# Mutations in a minibinder directed against a Vibrio LysR family transcriptional regulator

Target sequence, from a Vibrio LysR family transcriptional regulator: MERHSLDDLLLFVSVARYQSLTQASERLNVPLATLSRKLKRLETNLNCRLFNRSAHHFALTNDGEKYYQLCEPLLLSLNNVTSRIATERQSLSGTSKYQRQLT

Starting minibinder, 90 residues: MSSSARDIDRLIDELEEVQRRARRALNSGEAGNPPLRKALLKLLLAVFKVRIRLLRRRADDDDDDDEVRRIRRRIDRYERELERLARRLS

This is the structural model for those sequences.
């Protein structure tokens, strides 16, 4: 599974909430070109168009709207939970887990 | 029950709600696009992986043998579901 696809999908959901690629670039503090590249990568990974690409105008396609409505609550909740888990320390990802299993 | 255990249980409950919404989306006609269905299945897989990790934490930190046994039965159930989902993605 491509690890970047979930991050790109979360970025997509964030961008869709602003309904403006330029506003999203400013609010997220991500260069417009970087934002555009990551969203295009997502479209490639999902094999569908999510945006109409005219003159920096942000408009969701029908598939983009469906993906947004289905994914937005799921991804925001998952991201919130995983962020709270990450604050428990990075030492648990390998060494701590291994030591607990042996003892 | 410690406050850490209560926090972990809250996270597990939140993930159960995410799981329910994801399953509903997969069963709806709105998820008829195969790449969208695949993305939702990958999301559901990630949810199960996180829930199993949290349950292992709960079992490792609990002194009550009956509660640990109950948690391990839940982990086994979720590992079977994870296996089923992984097969659908292969």
């Amino acid at each position: 599974m491509e690890r970047h696809s979930l991050d790109d999908l979360l970025l997509f959901v964030s961008v869709a909430r602003y309904q403006s690629l330029t506003q999203a670039s400013e609010r997220l503090n991500v260069p417009l070109a970087t934002l555009s590249r990551k969203l295009k990568r997502l479209e490639t990974n999902l094999n569908c168009r999510l945006f109409n690409r005219s003159a920096h105008h942000f408009a969701l396609t029908n598939d983009g709207e469906k993906y947004y409505q289905l994914c937005e609550p799921l991804l925001l909740s998952l991201n919130n939970v995983t962020s709270r888990i990450a604050t428990e320390r990075q030492s648990l990802s390998g060494t701590s887990k291994y030591q607990r299993q042996l003892t | 029950m410690s406050s850490s255990a209560r926090d972990i249980d809250r996270l597990i409950d939140e993930l159960e709600e995410v799981q329910r919404r994801a399953r509903r989306a997969l069963n709806s006609g709105e998820a008829g696009n195969p790449p969208l269905r695949k993305a939702l299945l990958k999301l559901l897989l990630a949810v199960f992986k996180v829930r199993i990790r949290l349950l292992r934490r709960r079992a490792d930190d609990d002194d009550d043998d009956d509660e640990v046994r109950r948690i391990r039965r839940r982990i086994d159930r979720y590992e079977r579901e994870l296996e089923r989902l992984a097969r659908r993605l292969s």

The site was largely helical, with hydrophobic target residues such as Leu46, Tyr67, Leu74, Val81 and Ile85 bordered by the charged Arg84 and Glu88. The binder engaged it through helices 1 and 2 and their connecting loop. All structures were computed, so every effect on binding is a prediction rather than a measurement. Each step mutated the best design so far, called the incumbent, and was compared with it.

## Step 1: Leu15 to Val and Glu30 to Met

Binder Leu15, in helix 1, rested against target Val81, while Glu30, in the loop, grazed target Lys66 and Leu70. The predicted effect of substituting Val and Met was that binding became neither stronger nor weaker, and the starting design remained the incumbent. Val15 still reached target Val81, and Met30 lay against target Lys66 and Tyr67 without evident benefit.

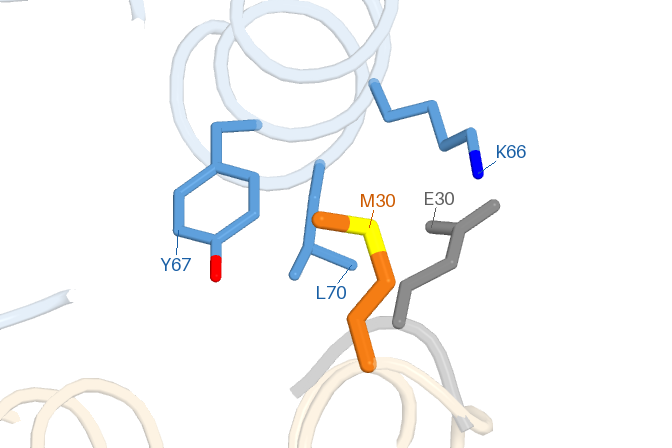
Glu30 to Met near target Lys66, Tyr67 and Leu70, with the old binder overlaid on the new pose, the old side chain gray, the new one orange and target residues blue. These views use one predicted model apiece and draw its polar contacts as dashes; the description keeps to bonds found in a majority of the models.

## Step 2: Leu43 to Ala

Binder Leu43, in helix 2, contacted target Leu74 and Leu75. With Ala in its place, predicted binding was stronger than for the incumbent, and the mutation was kept. Ala43 met target Leu6 instead. In helix 1, Val18 reached target Leu78, and Arg21 formed hydrogen bonds to target Ser77 and the Pro73 backbone, although contacts elsewhere with target Val81 and Leu46 were lost. Removing bulk probably let the binder settle into a better fit.

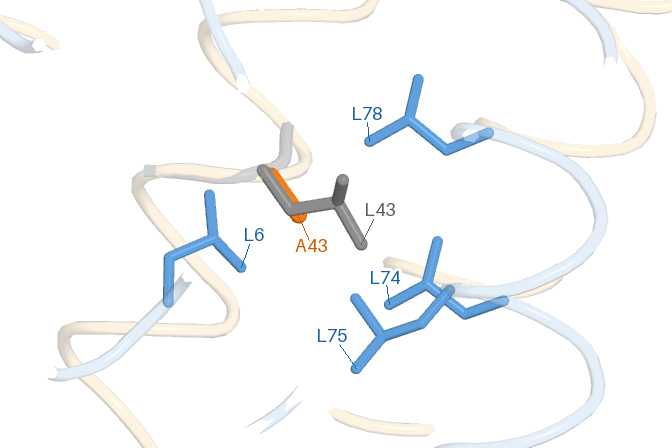
Leu43 to Ala among target Leu6, Leu74, Leu75 and Leu78, with the old binder overlaid on the new pose.

## Step 3: Lys42 to Asn

Binder Lys42, in helix 2, donated a hydrogen bond to the backbone of target Glu2. Mutation to Asn was predicted to leave binding about unchanged and was not kept. Asn42 only brushed target Glu2, and binder Lys38 lost its salt bridge to that residue, suggesting that these polar links near the chain terminus contributed little.

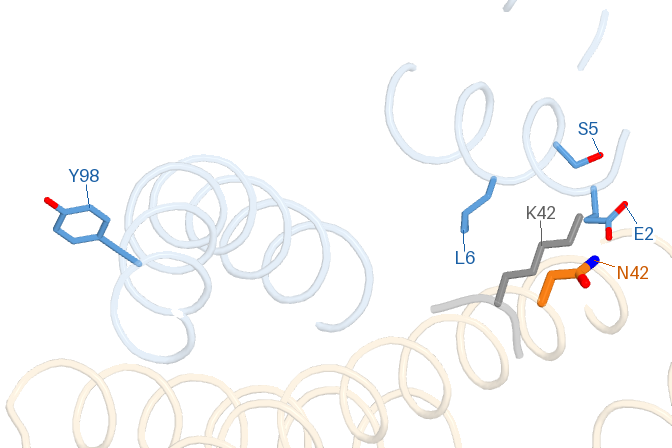
Lys42 to Asn beside target Glu2, Ser5 and Leu6.

## Step 4: Glu14 to Arg

Binder Glu14, in helix 1, formed a salt bridge with target Arg84. Mutation to Arg greatly destabilized the modeled complex and was rejected. Arg14 placed a positive charge next to target Arg84, most likely turning attraction into repulsion.

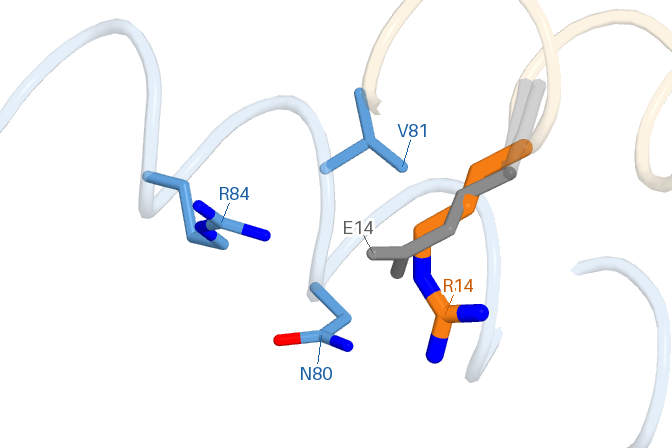
Glu14 to Arg beside target Asn80, Val81 and Arg84.

## Step 5: Ala39 to Val and Lys49 to Val

In binder helix 2, Ala39 touched target Ser5, and Lys49 had no consistent partner. The expected effect of placing Val at both was that binding grew neither stronger nor weaker, so the incumbent stood. Val39 additionally reached target Leu6 and Leu9, while Val49 stayed unengaged. The added hydrophobic contact brought no net predicted gain.

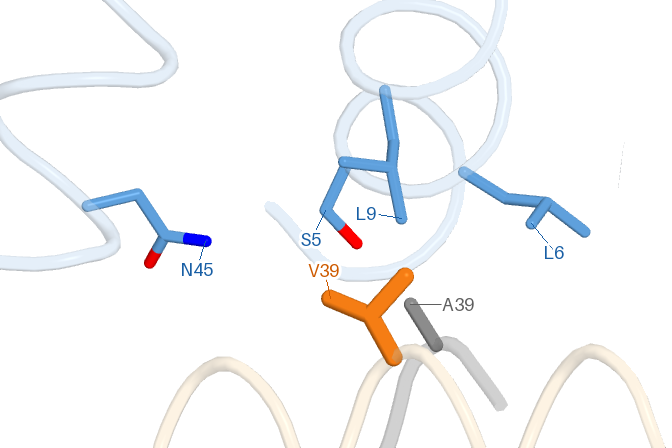
Ala39 to Val with target Ser5, Leu6, Leu9 and Asn45.

## Step 6: Glu30 to Met and Ala31 to Ile

In the binder loop, Glu30 lay against target Lys66, and Ala31 skimmed target Leu70. With Met and Ile in place, predicted binding was weaker than for the incumbent, and both were dropped. The Met30 backbone hydrogen-bonded to target Lys66, and Ile31 pressed against target Leu70, but the binder's helices lost contacts with target Leu74, Asn45 and Glu2. A bulkier loop may have disturbed their seating.

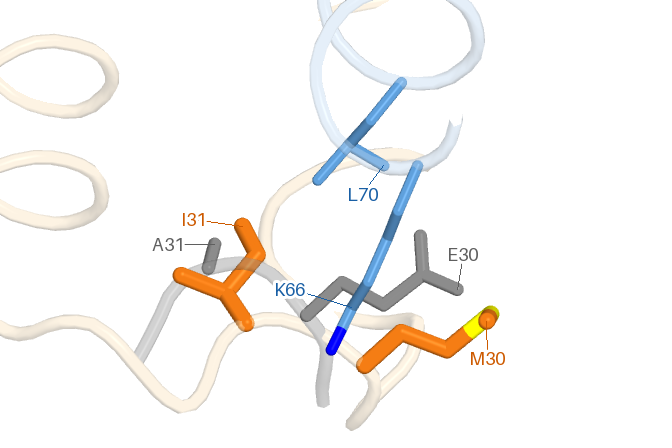
Glu30 to Met and Ala31 to Ile beside target Lys66 and Leu70.

## Step 7: Lys42 to Met and Lys49 to Met

In binder helix 2, Lys42 hydrogen-bonded to the target Glu2 backbone, whereas Lys49 made no lasting contact. Replacing both with Met was predicted to weaken binding severely, and the variant was discarded. It could not be placed reliably on the target, so no contacts explained the result. Each lysine had been replaced earlier without predicted harm.

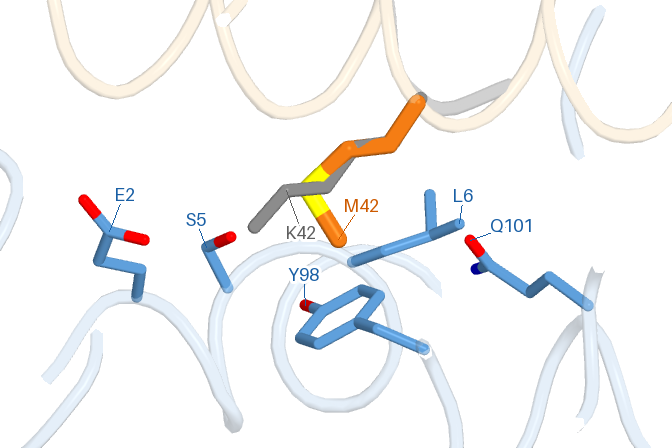
Lys42 to Met, overlaid on the earlier design's pose, near target Glu2, Ser5 and Leu6.

## Step 8: Glu30 to Ala

Binder Glu30 leaned from the loop onto target Lys66. Mutation to Ala left the modeled complex about as stable as before and was not adopted. Ala30 still touched target Lys66, implying that the carboxylate was dispensable in this design.

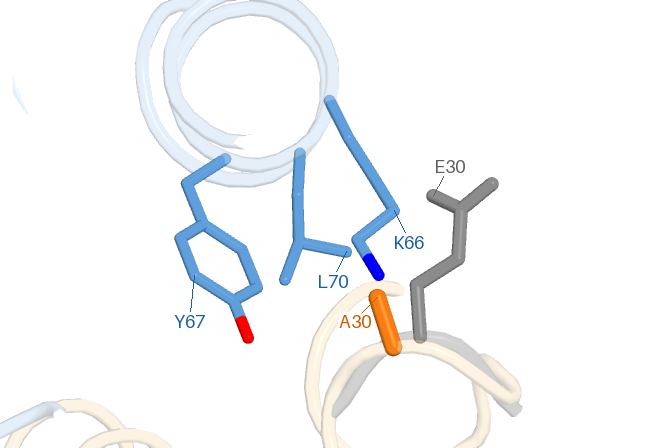
Glu30 to Ala near target Lys66, Tyr67 and Leu70.

## Step 9: Lys42 to Met and Val50 to Ile

In binder helix 2, Lys42 bonded to the target Glu2 backbone, and Val50 grazed target Thr82 and Ile85. The predicted effect of substituting Met and Ile was weaker binding, and neither was kept. Met42 contacted target Glu2, Ser5 and Leu6, while Ile50 remained peripheral. Binder Arg21 lost its hydrogen bonds to target Pro73 and Ser77, a plausible cost that could not be assigned to either mutation alone.

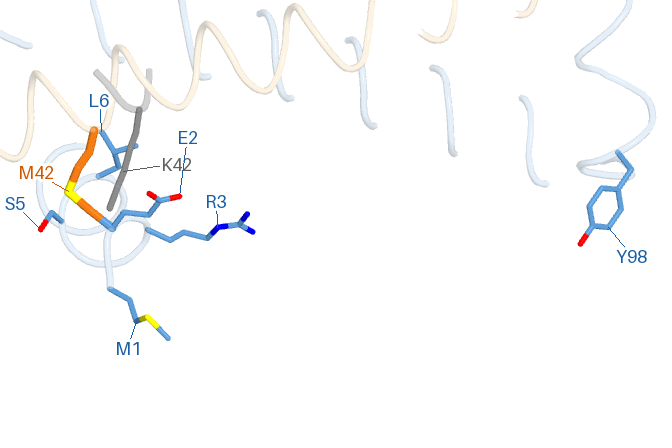
Lys42 to Met among target Glu2, Arg3, Ser5 and Leu6.

## Step 10: Leu36 to Glu and Val50 to Ser

In binder helix 2, Leu36 nestled against target Leu9 and Tyr67, and Val50 lightly touched target Thr82 and Ile85. With Glu and Ser in place, predicted binding was far weaker than for the incumbent, which was retained. No dependable binding arrangement emerged. Burying a carboxylate in a hydrophobic patch was a likely penalty, although Ser50 may have contributed.

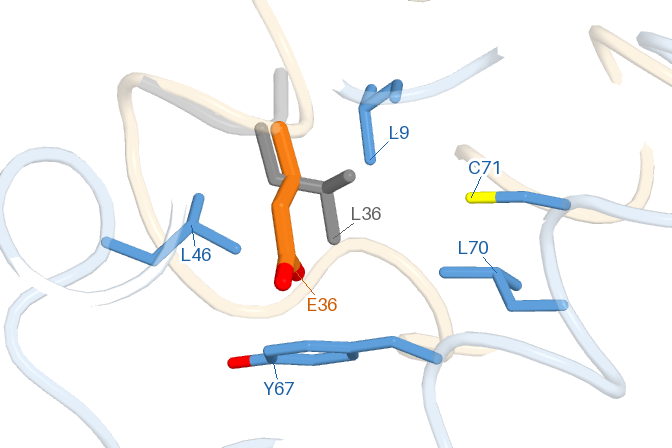
Leu36 to Glu, overlaid on the earlier design's pose, among target Leu9, Leu46, Tyr67 and Leu70.

## Step 11: Asp7 to Arg and Pro35 to Trp

Binder Asp7, in helix 1, had no regular target partner, and Pro35, in helix 2, touched target Asn45. Mutation to Arg and Trp was predicted to strengthen binding, and this variant became the incumbent. Arg7 formed a salt bridge with target Glu88, while Trp35 spread across target Ser5, Leu9, Leu42, Asn45 and Leu46. Both charge pairing and coverage of a leucine-rich patch by the broad indole ring could have helped, but their shares were not separated.

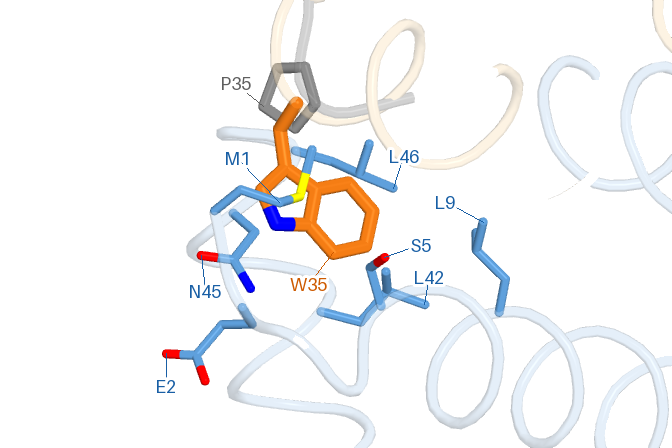
Pro35 to Trp with target Ser5, Leu9, Leu42, Asn45 and Leu46.

## Step 12: Leu15 to Tyr and Leu40 to Arg

Binder Leu15, in helix 1, contacted target Val81, and Leu40, in helix 2, just reached target Leu74. Introducing Tyr and Arg strongly destabilized the predicted complex, and the pair was rejected. The binder's position became too uncertain to assign contacts. A large ring and a charge may have fitted poorly beside these hydrophobic residues, or disrupted packing between the binder's own helices.

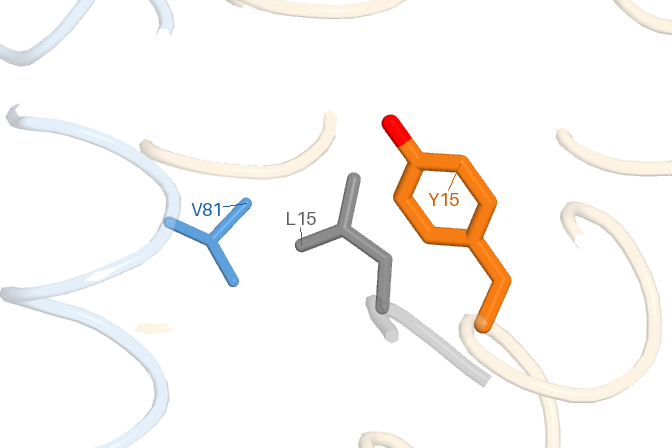
Leu15 to Tyr, overlaid on the earlier design's pose, beside target Val81.

## Step 13: Trp35 to Leu and Lys38 to Arg

In binder helix 2, Trp35 covered the patch around target Leu9, Leu42 and Leu46, and Lys38 touched target Met1. The expected effect of substituting Leu and Arg was much weaker binding, so the incumbent stayed. Leu35 retained target Ser5, Asn45 and Leu46 but fell short of Leu9 and Leu42. That lost coverage probably outweighed a new salt bridge from Arg38 to target Glu2, though neither mutation was tested alone.

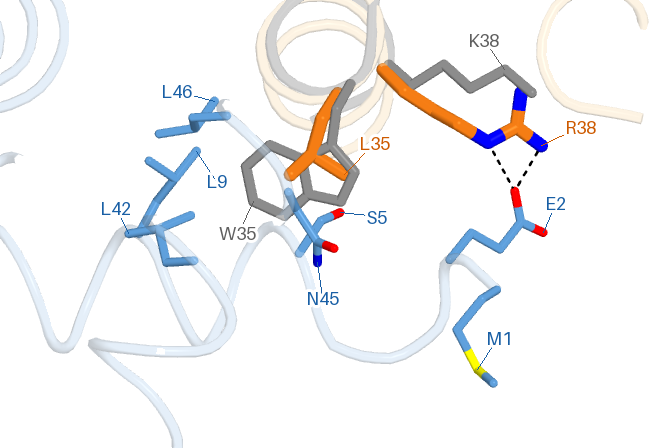
Trp35 to Leu and Lys38 to Arg near target Met1, Glu2, Leu9, Leu42 and Leu46.

## Step 14: Val18 to Glu and Arg53 to His

Binder Val18, in helix 1, sat against target Ser77 and Leu78, while Arg53, in helix 2, lacked a persistent contact. With Glu and His in place, computed binding was weaker than for the incumbent, and both were dropped. Glu18 touched target Pro73, Leu74 and Ser77 but left Leu78, and His53 brushed target Ile85 and Arg89. Binder Arg21 also lost its bond to the target Pro73 backbone. A carboxylate probably suited this mostly nonpolar surface poorly.

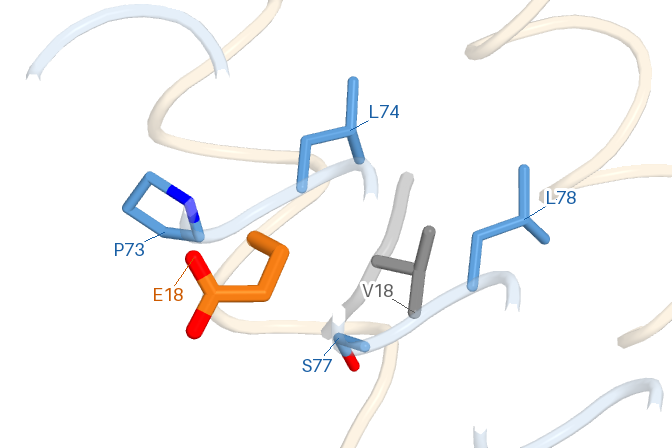
Val18 to Glu among target Pro73, Leu74, Ser77 and Leu78.

## Step 15: Glu30 to Tyr and Leu36 to Ile

Binder Glu30, in the loop, now formed a salt bridge with target Lys66, and Leu36, in helix 2, contacted target Leu9 and Tyr67. Mutation to Tyr and Ile was predicted to leave binding essentially unchanged and was not carried forward. Tyr30 lay against target Lys66 and Leu70, while Ile36 kept the leucine's partners and added target Leu46. Preserving an aliphatic side chain at position 36 probably made that exchange tolerable.

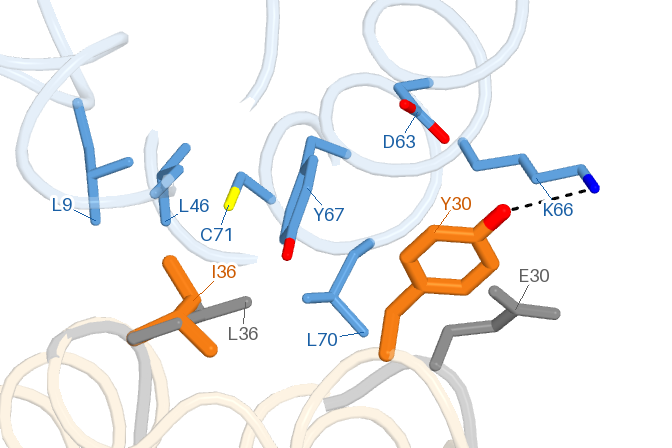
Leu36 to Ile and Glu30 to Tyr with target Leu9, Leu46, Lys66, Tyr67 and Leu70.

## Step 16: Val18 to Ile and Val50 to Asn

Binder Val18, in helix 1, contacted target Ser77 and Leu78, and Val50, in helix 2, skimmed target Ile85. Substituting Ile and Asn stabilized the modeled complex, and both entered the incumbent. Ile18 extended its contacts to target Val81, and Asn50 rested more fully on target Ile85. Closer packing along this target helix, from either mutation or both, apparently outweighed losses that included the salt bridge from binder Glu30 to target Lys66.

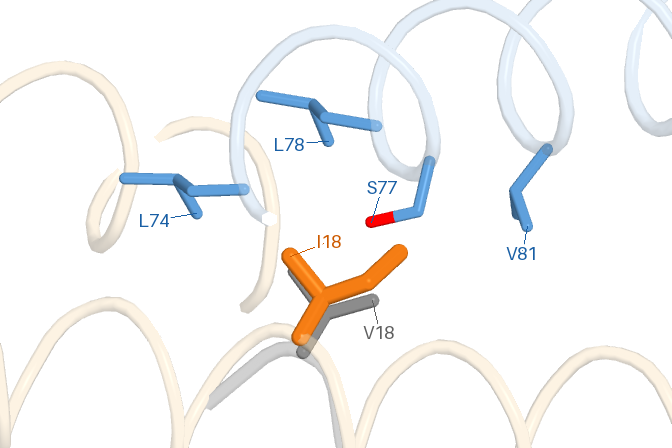
Val18 to Ile among target Leu74, Ser77, Leu78 and Val81.

## Step 17: Ala25 to Ile and Lys42 to Gln

Binder Ala25, in helix 1, touched target Leu70, while Lys42, in helix 2, contacted target Leu6 and bonded to the Glu2 backbone. The predicted effect of substituting Ile and Gln was far weaker binding, and the variant was discarded. Ile25 still met target Leu70 and Gln42 touched target Glu2, but the binder shifted, separating Trp35 from target Leu9 and Asn50 from target Ile85. Because Asn had been tolerated at position 42, crowding by Ile25 was a plausible but unproven cause.

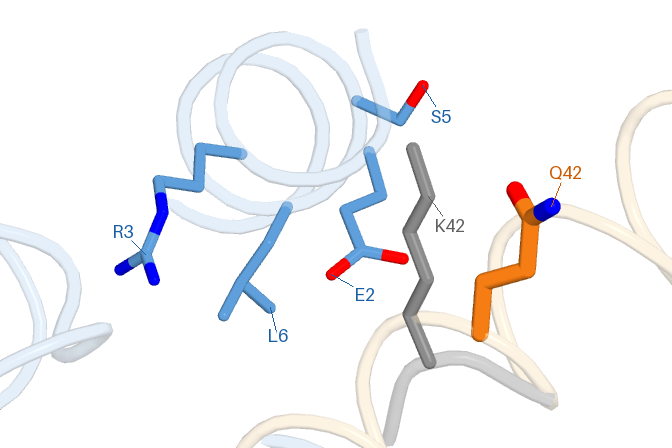
Lys42 to Gln near target Glu2, Arg3, Ser5 and Leu6.

## Step 18: Arg21 to Leu and Leu40 to Ile

Binder Arg21, in helix 1, lay across target Pro73 and Leu74 and hydrogen-bonded to Ser77 and the Pro73 backbone. Binder Leu40, in helix 2, grazed target Leu74. With Leu21 and Ile40 in place, predicted binding was far weaker than for the incumbent, and neither was kept. Both touched target Leu74, but Leu21 could not supply the hydrogen bonds. Their loss may have loosened helix 1, where Arg7 also parted from target Glu88, and Leu11 from target Arg84 and Ile85.

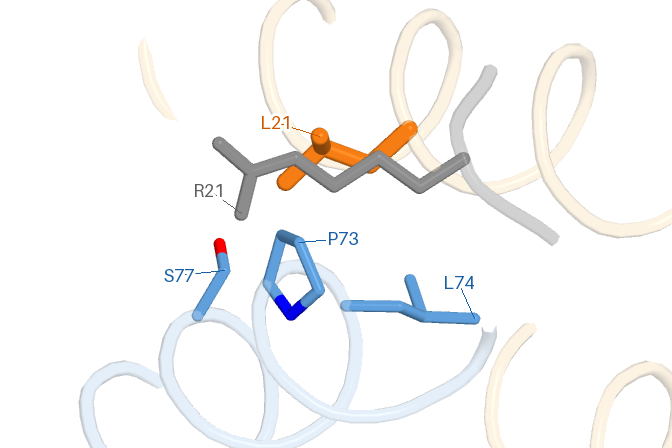
Arg21 to Leu beside target Pro73, Leu74 and Ser77.

## The final design and the target's preferences

The best design came from step 16 and carried Asp7 to Arg, Val18 to Ile, Pro35 to Trp, Leu43 to Ala and Val50 to Asn. It was predicted to bind far better than the starting design, with a confidently modeled interface.

Final sequence: MSSSARRIDRLIDELEEIQRRARRALNSGEAGNPWLRKALLKALLAVFKNRIRLLRRRADDDDDDDEVRRIRRRIDRYERELERLARRLS

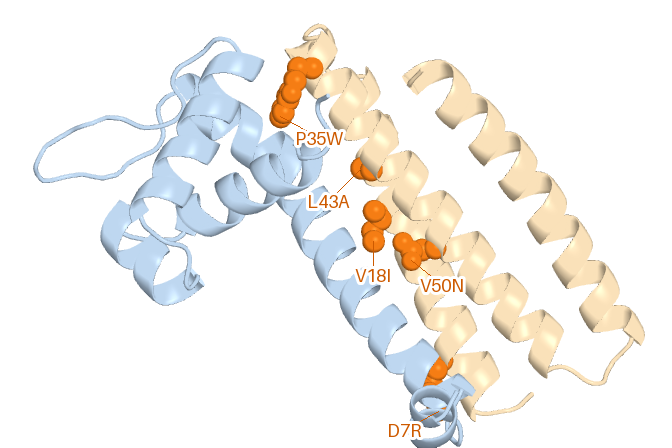
The final complex, with the target pale blue, the binder pale orange and side chains that differ from the start as orange spheres.

In binder helix 1, the predictions favored aliphatic side chains at positions 11, 15 and 18, facing target Leu78, Val81 and Ile85. Polar residues complemented them: an acid at position 14 for target Arg84, Arg21 for target Pro73 and Ser77, and possibly Arg7 for target Glu88. In helix 2, they favored a large aromatic at position 35 over target Leu9, Leu42 and Leu46, Leu or Ile at 36, and a small residue at 43. Binder position 30 was comparatively permissive.

The clearest thing to avoid was a positive charge at binder position 14. On the less direct evidence of paired mutations, the predictions also disfavored acids at 18 or 36, smaller replacements for Arg21 or Trp35, added bulk at 15, 25 or 31, Arg at 40, and Met or Gln at 42. Extra local contact offered no predicted advantage by itself, and its value seemed to depend on how well the rest of the interface stayed seated.